# An antibody Fv against an ABM domain-containing protein

A helix-borne tyrosine, part ring and part hydrogen-bonding hydroxyl, is the landmark of this site on the ABM domain-containing protein from Meira miltonrushii. Around it lie helical surface, strands and a loop near the N-terminus. All structures and outcomes here are computed rather than measured, so any effect on binding is a prediction that may not hold.

Target (possibly one domain of the protein): MSLGPNFLGKTPGPDSGPFSAVANITAKSESDLKEIMPLLLAVQKNANSNNEPDCTEYKVIQAHDDPLAIVVYEQYNSADALSFHYNQEDFQKFAKAAGEKTSVAHLRFYKHITQ

Starting Fv: VH: EVQLVQSGPELKKPGASVKVSCKASGYTYTRAFMNWVRQAPGQGLEWMGWIKTHDSKPTYADDFKGRFVFSLDTSVSTAYLQISSLKAEDTAVYYCERDFGPGNWGQGTLVTVSS VL: DIQVTQSPSSLSASVGDRVTITCITSTDFFILLNWYQQKPGKVPKLLISGGNSLQPGVPSRFSGSGSGTDFTLTISSLQPEDVATYYCLQMLYKPRTFGQGTKVEIK

Predicted structure:
Amino acid sequence: MSLGPNFLGKTPGPDSGPFSAVANITAKSESDLKEIMPLLLAVQKNANSNNEPDCTEYKVIQAHDDPLAIVVYEQYNSADALSFHYNQEDFQKFAKAAGEKTSVAHLRFYKHITQ
Amino acid sequence: EVQLVQSGPELKKPGASVKVSCKASGYTYTRAFMNWVRQAPGQGLEWMGWIKTHDSKPTYADDFKGRFVFSLDTSVSTAYLQISSLKAEDTAVYYCERDFGPGNWGQGTLVTVSS
Amino acid sequence: DIQVTQSPSSLSASVGDRVTITCITSTDFFILLNWYQQKPGKVPKLLISGGNSLQPGVPSRFSGSGSGTDFTLTISSLQPEDVATYYCLQMLYKPRTFGQGTKVEIK
Repeated sequence: MSLGPNFLGKTPGPDSGPFSAVANITAKSESDLKEIMPLLLAVQKNANSNNEPDCTEYKVIQAHDDPLAIVVYEQYNSADALSFHYNQEDFQKFAKAAGEKTSVAHLRFYKHITQ
Repeated sequence: EVQLVQSGPELKKPGASVKVSCKASGYTYTRAFMNWVRQAPGQGLEWMGWIKTHDSKPTYADDFKGRFVFSLDTSVSTAYLQISSLKAEDTAVYYCERDFGPGNWGQGTLVTVSS
Repeated sequence: DIQVTQSPSSLSASVGDRVTITCITSTDFFILLNWYQQKPGKVPKLLISGGNSLQPGVPSRFSGSGSGTDFTLTISSLQPEDVATYYCLQMLYKPRTFGQGTKVEIK
């Protein structure tokens, strides 16, 4: 089954406990990636800082075989932490700059498996 | 269950001020947003901005910078919207709403400004 | 600011008809879009969150789809109680922006 170029999985409810998010982002070109990557790394730095105490992991990784293909692995204590993350200035700046510069933008939320 | 209960309707003259309250009950999370939404008679919904419950820091949409002030009293779980120098065009229903959760709108507060 | 263009502004349909309402955003990157129903004299009610997640207690004839710039609310079989004005809201980017609304009537 193909997910298409843009996909958004079911978002967590207001009282959700800890969960993960995985974003798959493919830039349209090398020049587009060069524009957005520094902004995404600023988001990563802020998310891993005391500014977002309920974002417990934020990791930007790049595919070995496609430099334009990026994954962001994220962990949050609650849906409120996710909302707080989206309100951060670094995220807003990144997201606005990334508009129309990606050919793939997939976001899915995951519950944690305890056994 | 989260409930948002707003103060009653207000009839004001141009130039006066009004303060609308929104009391929240049924939630305990520490990082959230309280949104304010305006609906003029016969018109659509208009996002005014939000206030963060953690640090009481407001964010305003451009059209609402100035005469509109959001505040919060966390000791009584109440958000406030104050409108100064009221104009006839401020006549509207004002809603409070939280970001996540089913049915988490206040019942609305009609503010009528007439000479 | 992110513009949201909602269409149509109004529609009239028969009971049982399939109804579609569309919101188009000015950017495609990770738009989160909610759909609300507002019956006359009532507060808005959240139907669909994040473009696709049906809220508890909302009838299954309502569905949301789309990603990127194009988002659609579908009522698979219009019922008399669905007479309302429907709004989308892009809720990720500051400032948040509502669509203009779609008034749905039974003919």

H: and L: mark the binder's heavy and light chains, and unprefixed residues, such as that tyrosine, Y86, are the target's. Numbering is sequential along each chain, not by an antibody scheme. Each step modifies the best design so far and is compared with it.

## Around Y86 and the N-terminal loop

Step 1, L:L32→F in CDR-L1, outperforms the starting design in silico and is kept. The leucine rests against L8 and Y86, and phenylalanine touches both while also reaching L107. The larger ring probably fills this hydrophobic space better, although L:S53 loses its contact with K10.

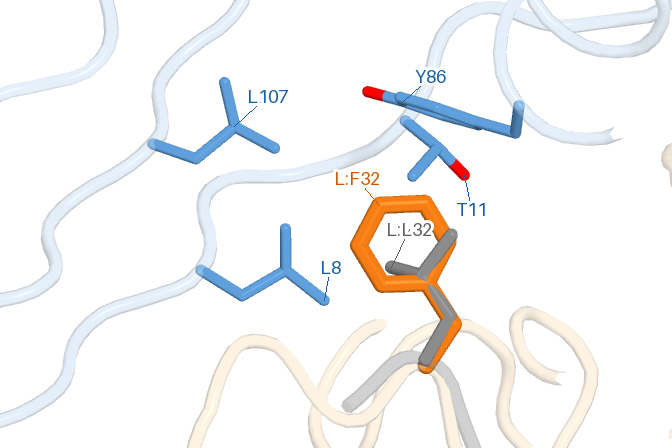
L:L32→F beside L8, T11, Y86 and L107, with the old side chain gray, the new one orange and target residues blue. Only one of the repeated predictions is pictured each time, with dashes for its possible hydrogen bonds; the discussion ignores those that don't recur across predictions.

Step 2 combines H:W50→H, H:K52→E, L:S49→Y and L:Q55→W, and scores above the best design so far. None of the outgoing residues holds a consistent target contact in that design. In CDR-H2, H:H50 now meets N87 and H:E52 meets F84. Framework residue L:Y49 lies against T11, and L:W55 in CDR-L2 against P14, where an aromatic face suits the proline ring. L:N52 and L:S53 gain hydrogen bonds to the same loop, while L:D28 loses one to E100. Broader coverage may explain the gain, but no single change can claim it. All four carry forward.

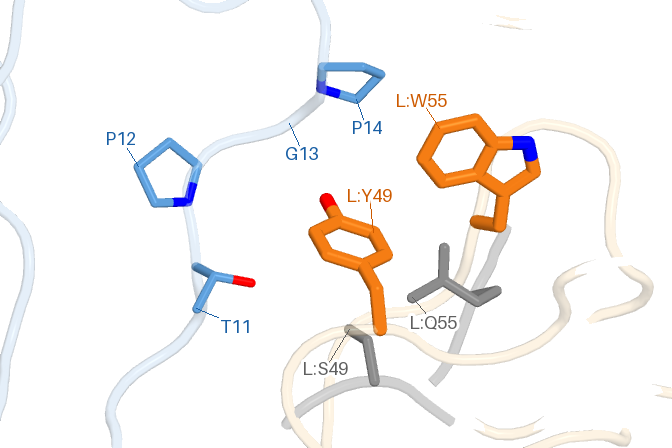
L:S49→Y and L:Q55→W alongside T11, P12, G13 and P14.

## CDR-L1 and CDR-H3

With L:I31→T, step 3 scores level with the best design so far and is not kept. Isoleucine only grazes N6 and L8, and threonine only grazes F7. L:D28 regains its bond to the E100 backbone and L:F30 slips off I25, with no apparent net effect.

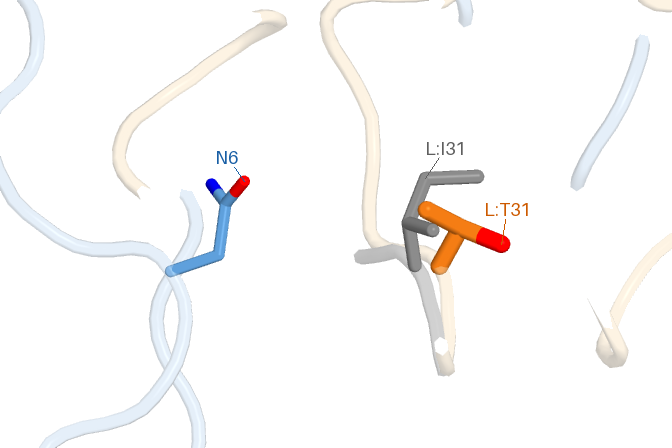
L:I31→T near N6.

Step 4, L:I31→L, also makes no real difference, so isoleucine stays. Leucine just brushes L8, suggesting that this position is too peripheral for side-chain branching to matter.

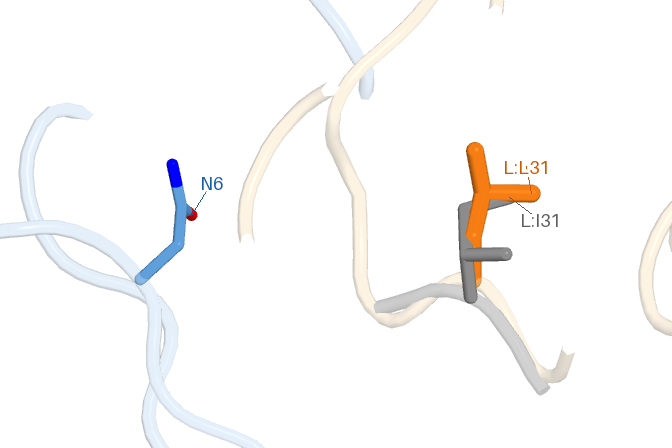
L:I31→L near N6.

In step 5, L:F29→V underperforms by a wide margin in silico and is dropped. Phenylalanine nestles among I25, F94, A95, A98, G99 and A105, between helix and strand, whereas valine finds no lasting contact. Neighbouring L:F30 also loses I25 and A105, and H:H50 loses N87. Valine is hydrophobic too, so the likely problem is reach: a patch lined with alanine and glycine leaves room that takes a large side chain to fill.

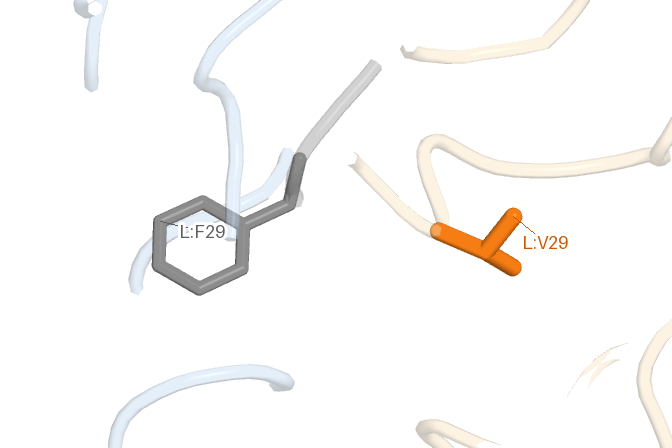
L:F29→V, with the old binder overlaid on the new pose and no target residue close enough to draw.

Step 6 pairs H:F100→R with L:F30→Y and scores about even, so neither is adopted. In CDR-H3, phenylalanine sits against D80 and S83, while arginine merely skims that area and forms no salt bridge with D80. L:F30 covers A23, I25 and A105 through L107, and its backbone bonds to N6. Tyrosine retains only L107 of these and adds F91. Hydrogen bonds from L:N52 to K10 and L:S53 to T11 also disappear. The contacts do not explain why these losses are tolerated.

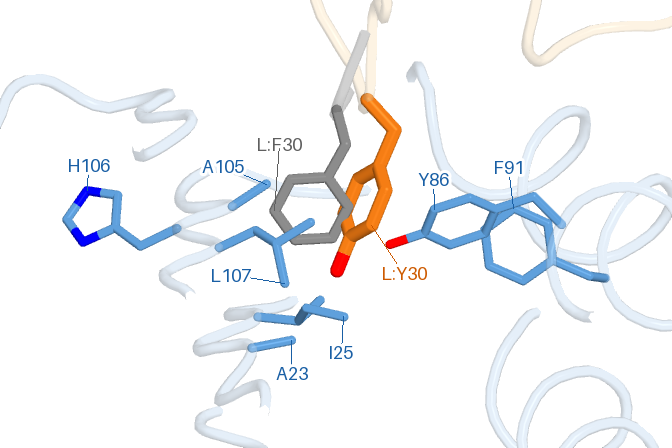
L:F30→Y among A23, I25, Y86, F91, A105, H106 and L107.

H:D99→L and H:F100→N together leave step 7 on a par with the best design so far, and both are set aside. Leucine gives up the aspartate's hydrogen bond to S83, and asparagine only brushes D80 and S83, where the ring made firm contact. CDR-H3 appears to contribute little through these side chains.

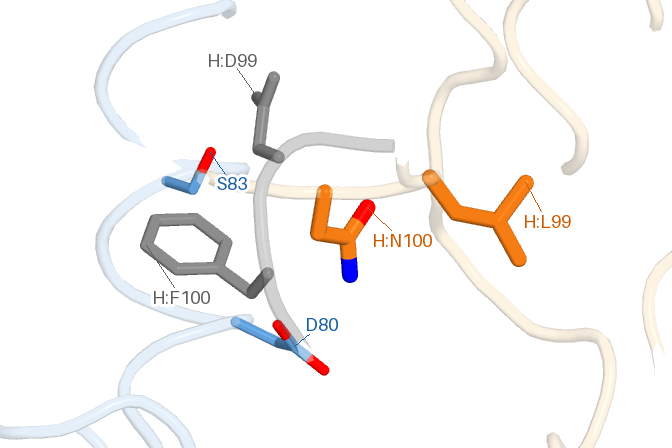
H:D99→L and H:F100→N near D80 and S83, with the old binder overlaid on the new pose.

Step 8 brings H:F33→P, H:D99→W, L:F30→T and L:L92→T, and scores below the best design so far, so none is kept. Proline in CDR-H1 loses F84 and scarcely reaches N87. Tryptophan leans on S83 instead of hydrogen bonding to it. L:T30 leaves the strand surface altogether, and L:T92 in CDR-L3 keeps the backbone bond to Q92 but loses Y86 and F91. Shrinking several hydrophobic side chains plausibly costs more than L:S67 recovers at N6, though the blame cannot be divided.

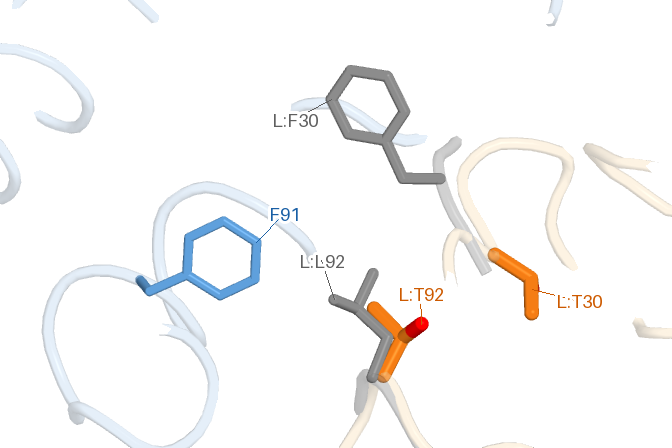
L:F30→T and L:L92→T with F91, the old binder overlaid on the new pose.

L:T27→Y, step 9, underperforms in silico and is discarded. Threonine lightly touches G99, and tyrosine finds no stable partner. Further along CDR-L1, L:F29 loses A95 and A105 and L:F30 loses I25, while L:I31 picks up F7. The added bulk may unsettle the loop that positions the two phenylalanines.

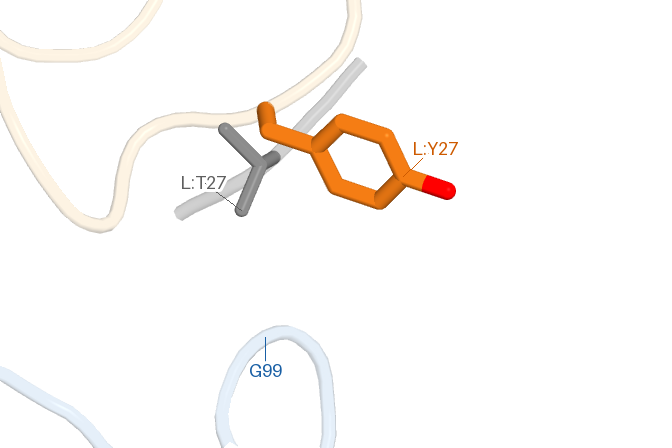
L:T27→Y near G99.

## The helix face from N87 to K96

Step 10, L:G50→L with L:Y93→L, scores far below the best design so far and is not carried forward. The CDR-L2 glycine sits at the fringe of L8 and T11, and its replacement presses on T11. In CDR-L3, tyrosine lies over A95 and K96 and hydrogen bonds to the A95 backbone, while leucine retains only the packing against A95. Crowding at the former glycine or loss of the ring could each be responsible.

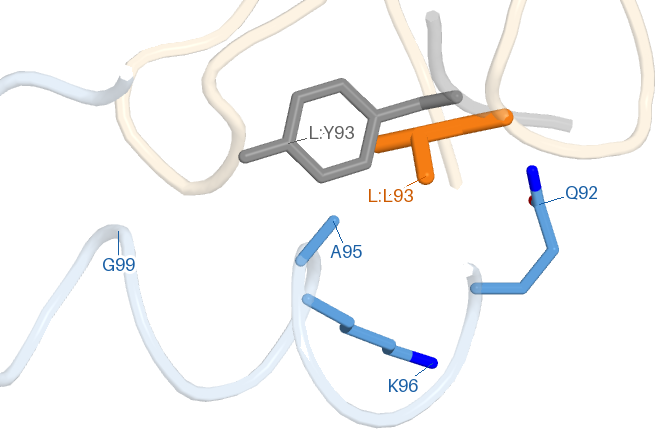
L:Y93→L with Q92, A95, K96 and G99.

Step 11 makes L:Y93→F alone and scores much the same as the best design so far, which keeps its tyrosine. Phenylalanine still covers A95 and K96 without the hydrogen bond. The hydroxyl therefore looks dispensable, and losing that bond is unlikely to explain step 10 by itself.

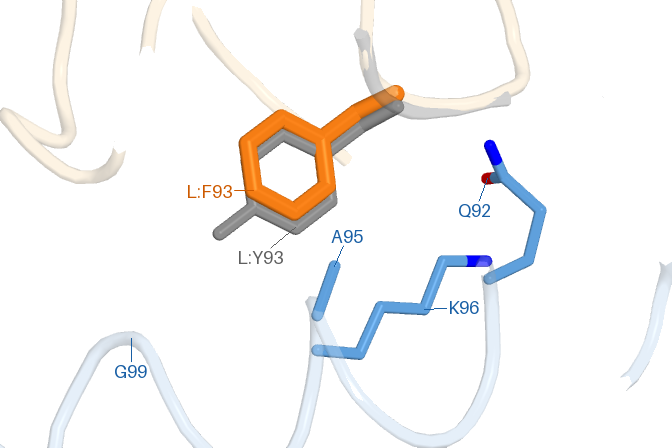
L:Y93→F with Q92, A95, K96 and G99.

For L:K94→R, step 12, the result is a tie in silico, and lysine remains. Arginine trades lysine's contacts with N87, including a hydrogen bond, for a salt bridge with E89. Both rest on Q92 and bond through their backbone to Q92 and K96. The new charge pair may simply offset what is lost.

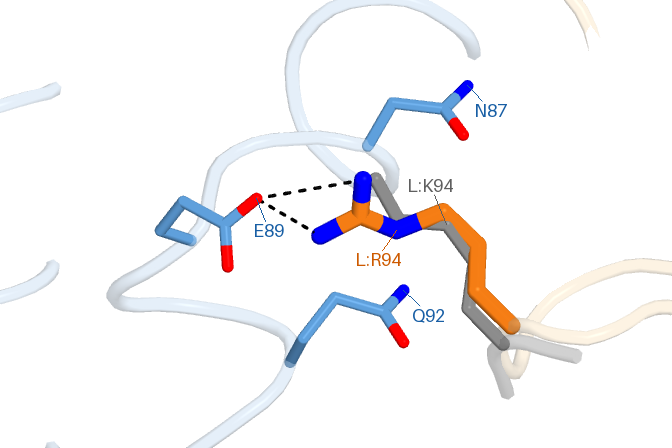
L:K94→R with N87, E89 and Q92.

## Y86 and its neighbours

Step 13 joins L:I31→M to L:F32→K and outperforms the best design so far in silico, so both carry forward. Methionine, like isoleucine, hardly touches L8. The phenylalanine at this point contacts L8, T11, Y86 and F109; lysine keeps only Y86, but adds a hydrogen bond to it. H:F100 also gains P14. Lysine's carbon chain can lie along a tyrosine ring while its amine meets the hydroxyl, so this position may benefit from either the fuller packing of step 1 or a specific polar bond. The earlier ties at L:I31 point toward lysine as the cause, but neither change is tested alone.

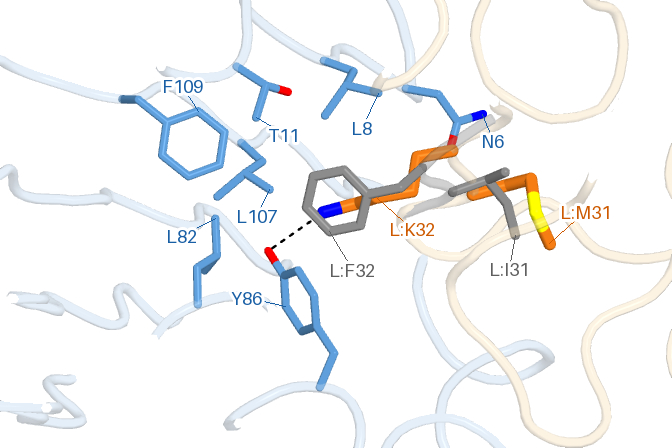
L:I31→M and L:F32→K with N6, L8, T11, L82, Y86, L107 and F109.

## The T11–P14 loop and CDR-L3

Reverting with L:Y49→S in step 14 scores below the best design so far, so tyrosine stays. Its ring runs along T11, P12 and G13, and it hydrogen bonds to the T11 backbone, while serine scarcely reaches T11. A new salt bridge from H:R98 to D80 and a bond from L:S53 to T11 do not compensate. This single change supports a real contribution from L:Y49, probably by covering the loop's exposed backbone.

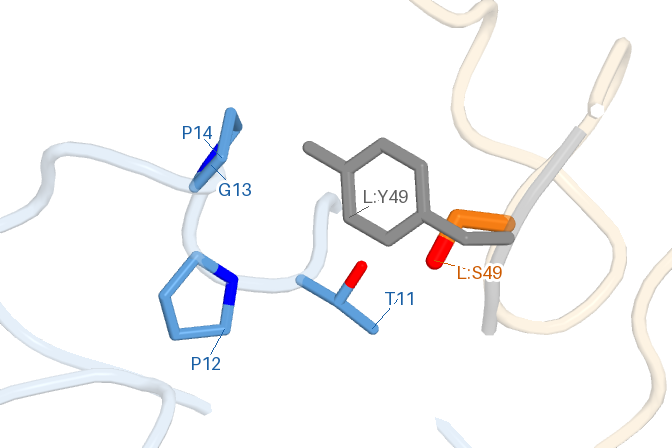
L:Y49→S beside T11, P12, G13 and P14.

Step 15, L:L92→Q, neither outperforms nor underperforms in silico and is not adopted. Glutamine preserves leucine's contact with F91 and its backbone bond to Q92, but lets go of Y86, and L:F30 loses A23. A neutral polar side chain seems acceptable if it still reaches F91.

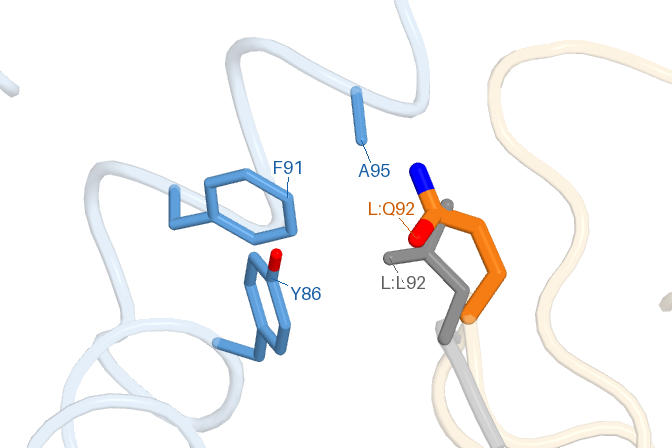
L:L92→Q with Y86, F91 and A95.

L:N52→W, L:S53→I, L:Y93→T and L:K94→H make up step 16, which underperforms in silico and is dropped. In CDR-L2, tryptophan and isoleucine touch K10 and T11 but forfeit the hydrogen bonds to L8, K10 and T11, and L:Y49 loses its own bond to T11. Threonine still meets A95 and K96 without the tyrosine's hydrogen bond, and histidine retains bonds to N87 and Q92. L:F29 loses A95 and L:F30 loses A23. Leaving the loop's backbone without polar partners is a plausible cause, though no change is isolated.

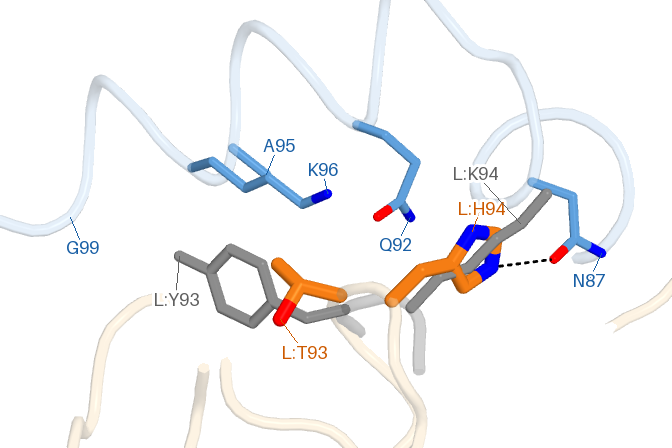
L:Y93→T and L:K94→H with N87, Q92, A95, K96 and G99.

With L:L92→D, step 17 scores far below the best design so far, and leucine is retained. The backbone bond to Q92 survives, but contact with both Y86 and F91 vanishes, as does the bond from L:Y93 to A95. Since glutamine is tolerated, polarity alone is an unlikely culprit. Aspartate probably fails to cover F91 and puts a charge where aromatic rings offer little to stabilise it.

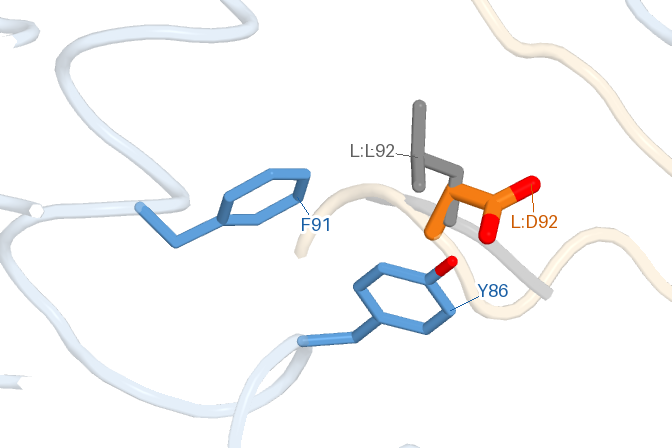
L:L92→D beside Y86 and F91.

Step 18, L:Y49→F with L:S53→K, underperforms heavily in silico, and neither change is kept. Phenylalanine touches T11 but loses P12, G13 and the hydrogen bond. Lysine only skims the loop, giving up serine's bond to the T11 backbone. L:N52 also loses its bond to K10, and L:P56 its contact with P14, while the heavy chain gains contacts at D80 and Y86. Removing both hydroxyls likely loosens the hold on the loop, though their shares are unknown.

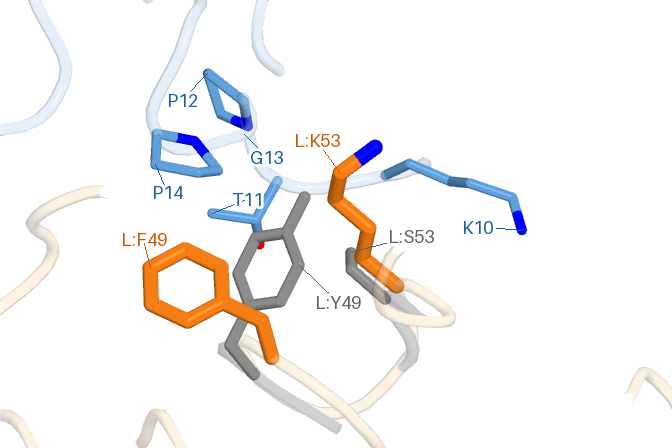
L:Y49→F and L:S53→K along K10, T11, P12, G13 and P14.

## The whole interface

The overall best design comes from step 13. It carries H:W50→H, H:K52→E, L:I31→M, L:L32→K, L:S49→Y and L:Q55→W, and scores far above the start, with a confidently predicted interface.

Final Fv: VH: EVQLVQSGPELKKPGASVKVSCKASGYTYTRAFMNWVRQAPGQGLEWMGHIETHDSKPTYADDFKGRFVFSLDTSVSTAYLQISSLKAEDTAVYYCERDFGPGNWGQGTLVTVSS VL: DIQVTQSPSSLSASVGDRVTITCITSTDFFMKLNWYQQKPGKVPKLLIYGGNSLWPGVPSRFSGSGSGTDFTLTISSLQPEDVATYYCLQMLYKPRTFGQGTKVEIK

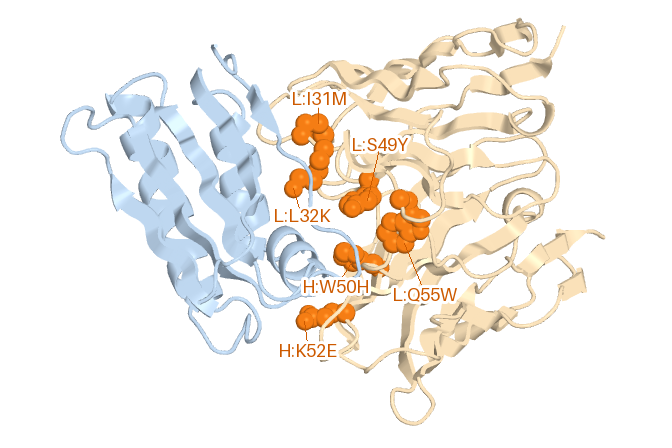
The final complex, with the target pale blue, the binder pale orange and side chains that differ from the start as orange spheres.

The predictions favor an interface carried mainly by the light chain. They call for a large hydrophobic side chain at L:F29, between the F94–G99 helix and the strands, with an aromatic neighbour at position 30. L:L92 needs an uncharged side chain that reaches F91. Facing Y86, the preferred design has L:K32, which both packs and hydrogen bonds, alongside L:M31.

On the N-terminal loop, the predictions favor L:Y49 and small polar partners for the backbone at L:N52 and L:S53. L:W55 covers P14, although its separate value is untested. Either tyrosine or phenylalanine serves at L:Y93, and either lysine or arginine at L:K94, while H:D99 and H:F100 appear tolerant of change.

The changes to avoid for predicted binding are shrinking L:F29 or L:Y49, placing aspartate at L:L92 and putting a bulky ring at L:T27. Combinations that enlarge L:G50 or strip the hydrogen bonds to T11 are also disfavored.